Interviewer: What surface does the binder cover?

Designer: A sheet and neighbouring helices on nuclear transport factor 2 like export factor 2. A binder strand runs along the sheet's edge, and a binder helix lies across its largely hydrophobic face. Structures and binding effects here are all computed and may be mistaken.

Interviewer: The target reads: MDKRRRALTRLYLDKATLIWNGNAVSGQEALNEFFEMLPSSEFQVNVLDCQPVHEQATQSQTTVLVVTCGTVKFDGNKQRYFNQNFLLTAQATSNSTVWKIASDCFRFQDWAN

The starting minibinder reads: NDSDLGSWYIRAKMNVTIRRDKDGDIDIDADIDADYKGPSDDDVRQIILIVILSPILHIALYAKKNN

Modelled complex:
Amino acid sequence: MDKRRRALTRLYLDKATLIWNGNAVSGQEALNEFFEMLPSSEFQVNVLDCQPVHEQATQSQTTVLVVTCGTVKFDGNKQRYFNQNFLLTAQATSNSTVWKIASDCFRFQDWAN
Amino acid sequence: NDSDLGSWYIRAKMNVTIRRDKDGDIDIDADIDADYKGPSDDDVRQIILIVILSPILHIALYAKKNN
Repeated sequence: MDKRRRALTRLYLDKATLIWNGNAVSGQEALNEFFEMLPSSEFQVNVLDCQPVHEQATQSQTTVLVVTCGTVKFDGNKQRYFNQNFLLTAQATSNSTVWKIASDCFRFQDWAN
Repeated sequence: NDSDLGSWYIRAKMNVTIRRDKDGDIDIDADIDADYKGPSDDDVRQIILIVILSPILHIALYAKKNN
């Protein structure tokens, strides 16, 4: 068994914030449900842009802002647009750099009013 | 245009398919087209992996809420 699948819970800092359509959600709870509830789906990230956060905004840690938008389609169901923003931090280990999620904000975009 | 992006960036497009196989394991297939300058290949790989996996978690939450 490949241990890399168990690294999913380690993508997030212990205190990482996760916001889903305006609601605070625990990243650890979402990960625990992942194995049991994931439907077949196809999604596309149409645009991903990643740049460093200026050091004036953070003084202690390398941080990057990632902005994405895209679409998701569940089997046989209509397509939904989403956007997502991350703050990722780089943590130095003895031999490498590890990136982790400090903030994750995800929202479905509704095209119907 | 690349000239406006400075000395450190990642840009990517990707299509990700998620399926459960018949053993119950999750199979993820991603077609990725990335353009970057500044970060190492390993940094880019990690950041892209995070970007792929995080939406999957949100998709699972959506599916649970609608059941």

I'll name binder residues, and you give their target partners. What about Arg20 to Gln with Lys64 to Glu?

Designer: Strand residue Arg20 hydrogen-bonds to Leu38's backbone, while helix residue Lys64 forms a salt bridge with Glu33 and touches Met37. The prediction comes out about level, so the start remains the working design. Gln20 pairs backbones with Ser41, perhaps offsetting the lost bridge.

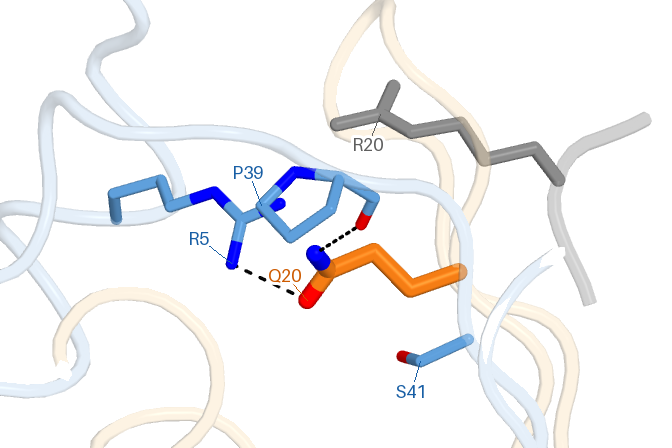
Arg20 to Gln, overlaid near Pro39 and Ser41, with the old side chain gray, the new orange and target residues blue. Throughout, dashed lines are the polar contacts of just the one model drawn; the text counts only contacts that most of the models share.

Interviewer: Arg11 to Glu with Ile56 to Met?

Designer: Arg11, on the strand, grazes Leu48 and Asp49; Ile56, on the helix, touches Leu38. Again the prediction hardly moves, and neither stays. Met56 also reaches Phe43, but Glu11 puts negative charge beside Asp49, so the effects may cancel.

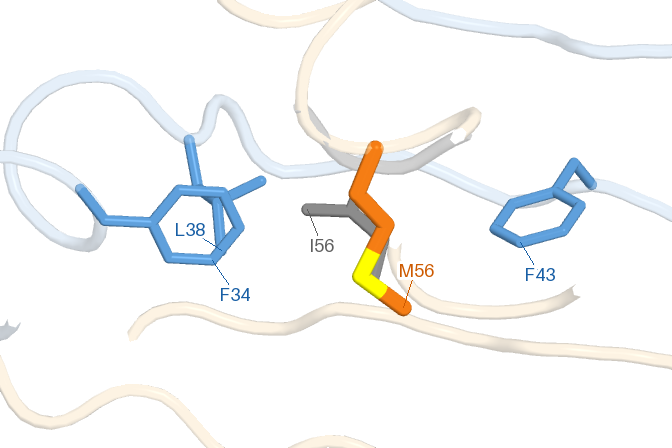
Ile56 to Met, overlaid near Leu38 and Phe43.

Interviewer: Arg20 to Asn with Leu61 to Tyr?

Designer: Arg20 has its Leu38 bond, and helix residue Leu61 brushes Val25. It's a predicted draw, leaving the working design unchanged. Asn20 bonds to Pro39 and Ser41, and Tyr61 meets Trp20, Asn23, Val25 and Phe34, without evident benefit.

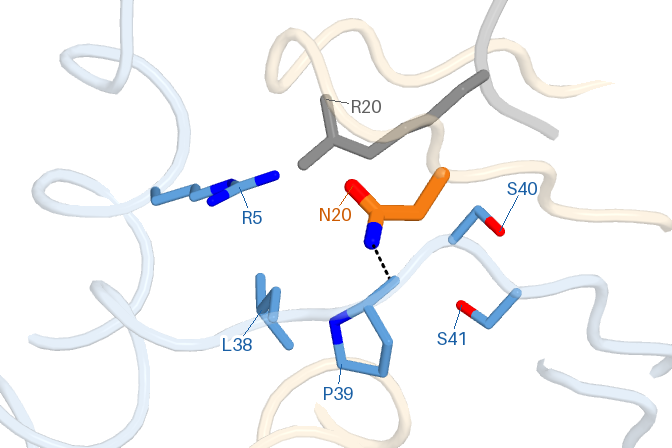
Arg20 to Asn, overlaid near Leu38, Pro39 and Ser41.

Interviewer: Val51 to Trp and Ala63 to Trp, both on the helix?

Designer: Val51 nestles against Leu48, Thr68 and Phe86; Ala63 touches Pro39. This variant comes out behind in the prediction. Trp63 adds Phe74, while Trp51 trades Phe86 for Val45, possibly being too bulky there.

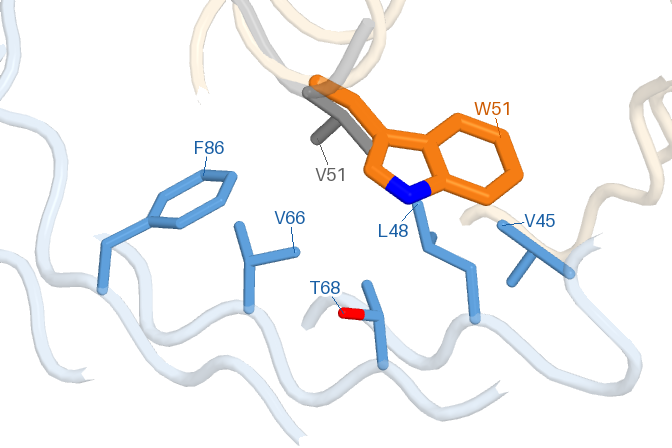
Val51 to Trp among Val45, Leu48, Thr68 and Phe86.

Interviewer: Gln46 to Lys with Pro55 to Lys?

Designer: Both are helical. Gln46 lies against Trp99 and bonds to its backbone and Thr97's; Pro55 touches Phe43. The pair comes out ahead in the prediction and enters the working design. Lys46 loses the Trp99 bond, while Lys55 keeps Phe43 and bonds to Gln84. Removing proline may also steady the helix.

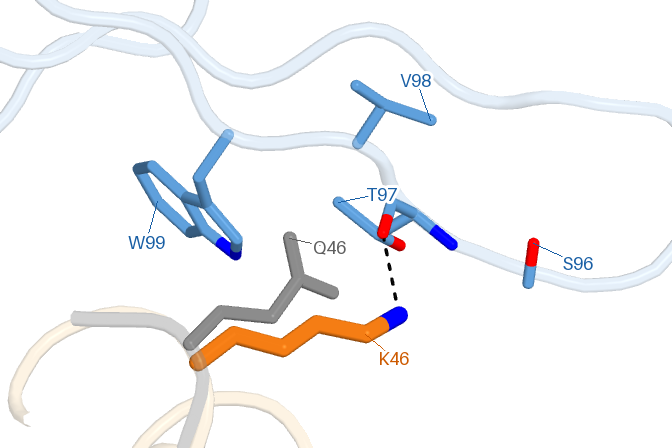
Gln46 to Lys beside Thr97 and Trp99.

Interviewer: Thr17 to Tyr, Ile18 to Gln, Ile50 to Asp and Leu57 to Ile?

Designer: On the strand, Thr17 skims Ser41 and Glu42, and Ile18 pairs with Ser41. On the helix, Ile50 contacts Trp99 and Ile101, and Leu57 contacts Tyr12 and Leu31. The prediction puts this far behind, with no reliable placement. Burying Asp50's charge is a plausible cause, though not isolated.

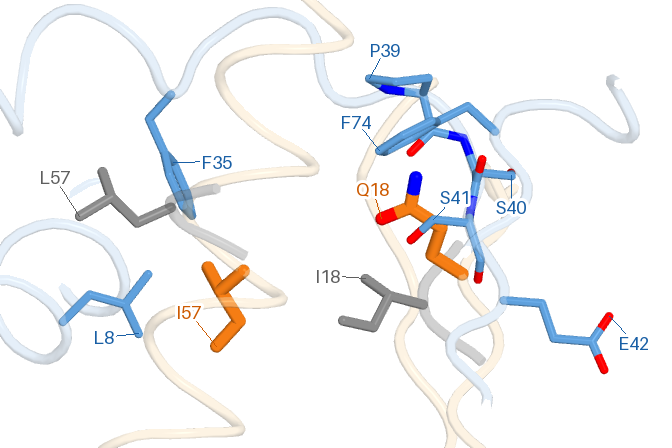
Ile18 to Gln and Leu57 to Ile, laid onto the earlier pose near Leu8, Phe35 and Ser41.

Interviewer: Asn15 to Met, Arg20 to Gln, Ser54 to Gln and Tyr62 to Lys?

Designer: Strand residue Asn15 bonds to Glu42 and Gln44, and Arg20 now only grazes the target. On the helix, Ser54 touches Phe86, and Tyr62 touches Trp20, Phe74 and Phe108. These come out ahead in the prediction, and all carry forward.

The pose shifts. Met15 rests on Gln44, Gln20 has no stable partner, and Lys62 bonds to the backbones of Glu36 and Leu38. Gln54 reaches Leu8, Leu11, Tyr12 and Phe86, bonding to Tyr12. That reach probably helps, but the four share the credit.

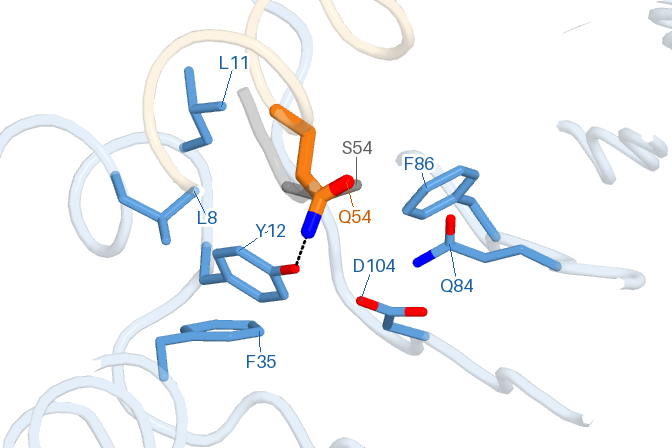
Ser54 to Gln among Leu8, Leu11, Tyr12 and Phe86.

Interviewer: Ile10 to Leu, Ala12 to Val, Lys46 to Tyr and Ile47 to Tyr?

Designer: Ile10 and Ala12 pair backbones with Cys50 and Leu48. Lys46 bonds to Thr97 and touches Trp99, while Ile47 meets Cys50, Leu88 and Trp99. The variant falls far behind in the prediction, without a dependable pose. Two tyrosines may overcrowd the Trp99 patch.

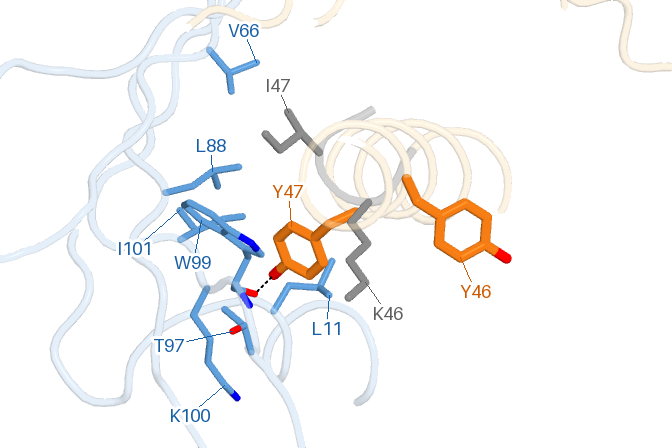
Ile47 to Tyr and Lys46 to Tyr near Leu88, Thr97 and Trp99.

Interviewer: Asp25 to Asn with Lys62 to Tyr?

Designer: Asp25, on the second strand, has no lasting contact; Lys62 lies along Leu38, Pro39 and Ser40. The prediction places this ahead, making it the working design. Asn25 stays uninvolved, while Tyr62 covers Leu38 and Pro39 and bonds to Asp75. The ring probably suits this loop in the shifted pose, though the lost charge could matter too.

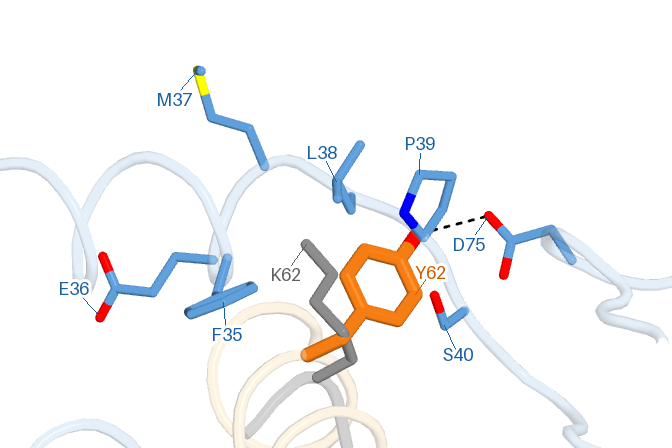
Lys62 to Tyr beside Leu38, Pro39 and Asp75.

Interviewer: Trp8 to Phe, Tyr9 to Val, Ile47 to Met and Leu61 to Ala?

Designer: Loop residue Trp8 covers Cys50, Gln51, Pro52 and Val64, and Tyr9 brushes Cys50. Ile47 adjoins Trp99; Leu61 now meets Phe35 and Glu36. This lands far behind in the prediction, its placement uncertain. Shrinking three side chains may remove too much packing.

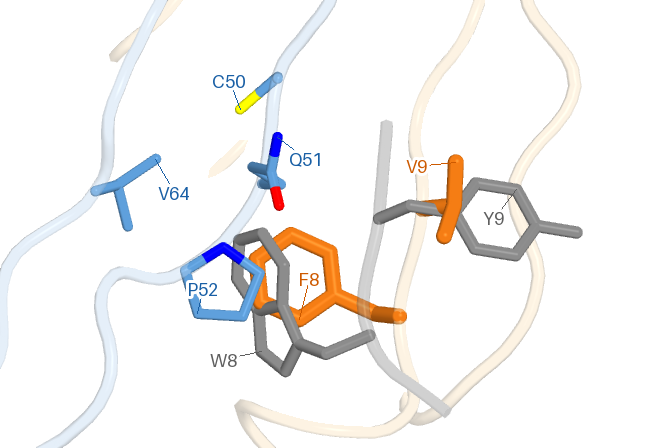
Trp8 to Phe and Tyr9 to Val near Cys50, Pro52 and Val64.

Interviewer: Asp27 to Ser with Gln54 to Thr?

Designer: Asp27, on the second strand, lacks a regular partner; Gln54 spans from Phe86 to Leu8. The pair comes out behind in the prediction. Ser27 gains no partner, and Thr54 keeps only Phe86, apparently too short to span the gap.

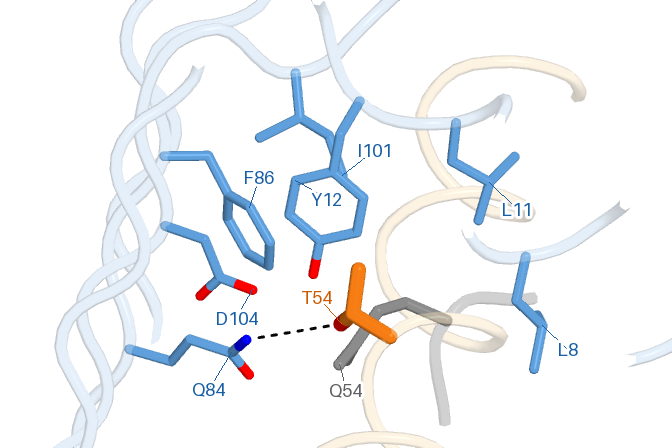
Gln54 to Thr near Leu8, Tyr12 and Phe86.

Interviewer: Ile10 to Thr with Gln20 to Arg?

Designer: Ile10 leans on Cys50, and Gln20 now pairs with Ser41. In the prediction, this ends far behind. Thr10 keeps its backbone bond but loses the packing, and Arg20 loses Ser41. Both ends of the strand may loosen.

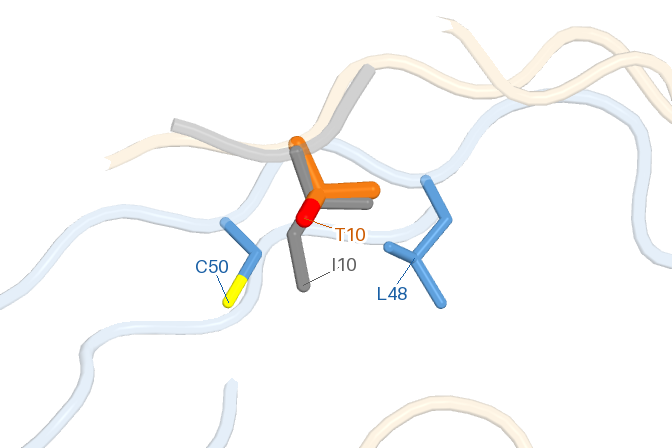
Ile10 to Thr beside Leu48 and Cys50.

Interviewer: Tyr9 to Glu with Asp43 to Gly?

Designer: Tyr9 only skims Cys50; helix residue Asp43 touches and hydrogen-bonds to Trp99. The prediction leaves this far behind, with no trustworthy pose. Glycine cannot make a side-chain bond and may weaken the helix, though Glu9 could contribute.

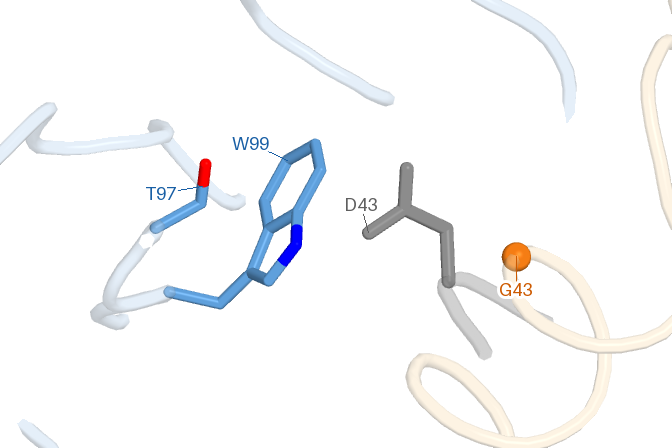
Asp43 to Gly near Thr97 and Trp99.

Interviewer: Ala12 to Val with Gln54 to Asn?

Designer: Ala12 pairs with Leu48, and Gln54 has its four partners. Together the replacements come out far behind in the prediction. Val12 adds Leu48 packing; Asn54 keeps the Tyr12 bond and Phe86 but loses both leucines. Length again seems important, although Val12 has now appeared in two steep declines.

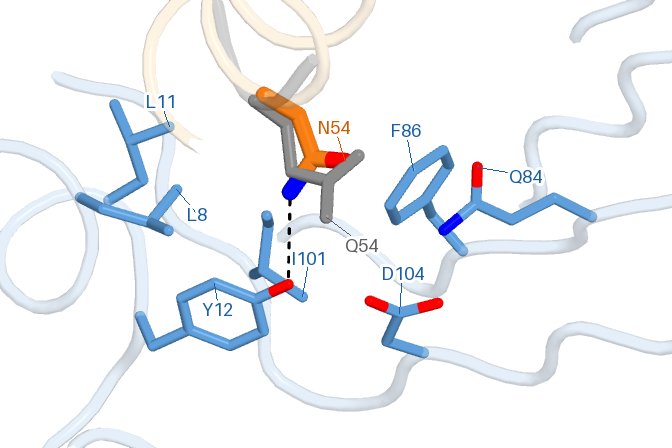
Gln54 to Asn near Leu8, Leu11, Tyr12 and Phe86.

Interviewer: Trp8 to Phe with Tyr62 to His?

Designer: Trp8 covers the Pro52 patch, and Tyr62 bonds to Asp75. This one finishes behind in the prediction. Phe8 loses Cys50, while His62 gives up Pro39 and Asp75 for Ser40 and a bond to Leu38's backbone. Both smaller rings probably lack reach.

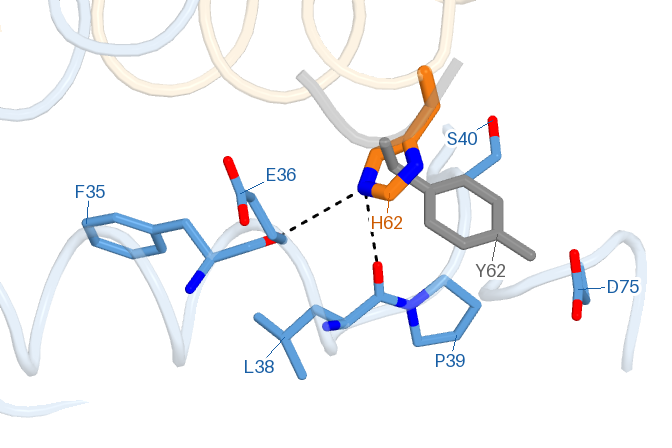
Tyr62 to His near Leu38, Ser40 and Asp75.

Interviewer: Lys13 to Pro, Met15 to Asn, Lys46 to Gln and Lys55 to Pro?

Designer: Strand residue Lys13 grazes Asn46, Met15 touches Gln44, and Lys46 bonds to Thr97. Lys55 contacts Phe43, Val45 and Phe82 and bonds to Gln84. The set comes out far behind in the prediction. Gln46 regains the Trp99 bond, but Pro13 and Asn15 make only glancing contact, and Pro55 keeps just Phe43. Prolines lack a backbone hydrogen-bond donor and may distort strand and helix.

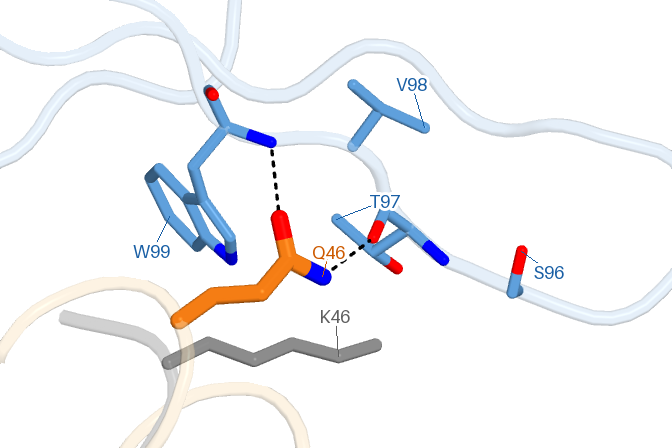
Lys46 to Gln beside Thr97 and Trp99.

Interviewer: Which design is best overall?

Designer: The one carrying Met15, Gln20, Asn25, Lys46, Gln54 and Lys55, with Tyr62 restored. It comes out far ahead of the start in the prediction, with a confidently modelled interface.

Its sequence is: NDSDLGSWYIRAKMMVTIRQDKDGNIDIDADIDADYKGPSDDDVRKIILIVILQKILHIALYAKKNN

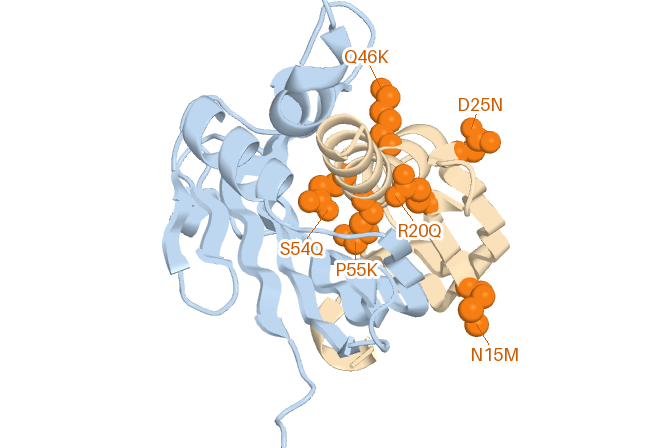
The final complex, with the target pale blue, the binder pale orange and changed side chains as orange spheres.

Interviewer: What does this target want from a binder?

Designer: The predictions favor a strand pairing with the target's edge from Ser41 to Cys50, with the binder's large Trp8 and hydrophobic Ile10 at one end. On the helix, they favor aliphatic Ile47, Ile50 and Val51 over the target's Trp99, Leu88 and Phe86, plus Asp43 bonding to Trp99. Long side chains with polar tips suit positions 54 and 55, bonding to the target's Tyr12 and Gln84, and Tyr62 reaches its Asp75.

Since replacements came in groups, the cautions are inferences: avoid shortening position 54, shrinking the rings at 8 and 62, adding bulk at 47 or 51, burying charge at 50, or putting proline or glycine into the contacting strand and helix.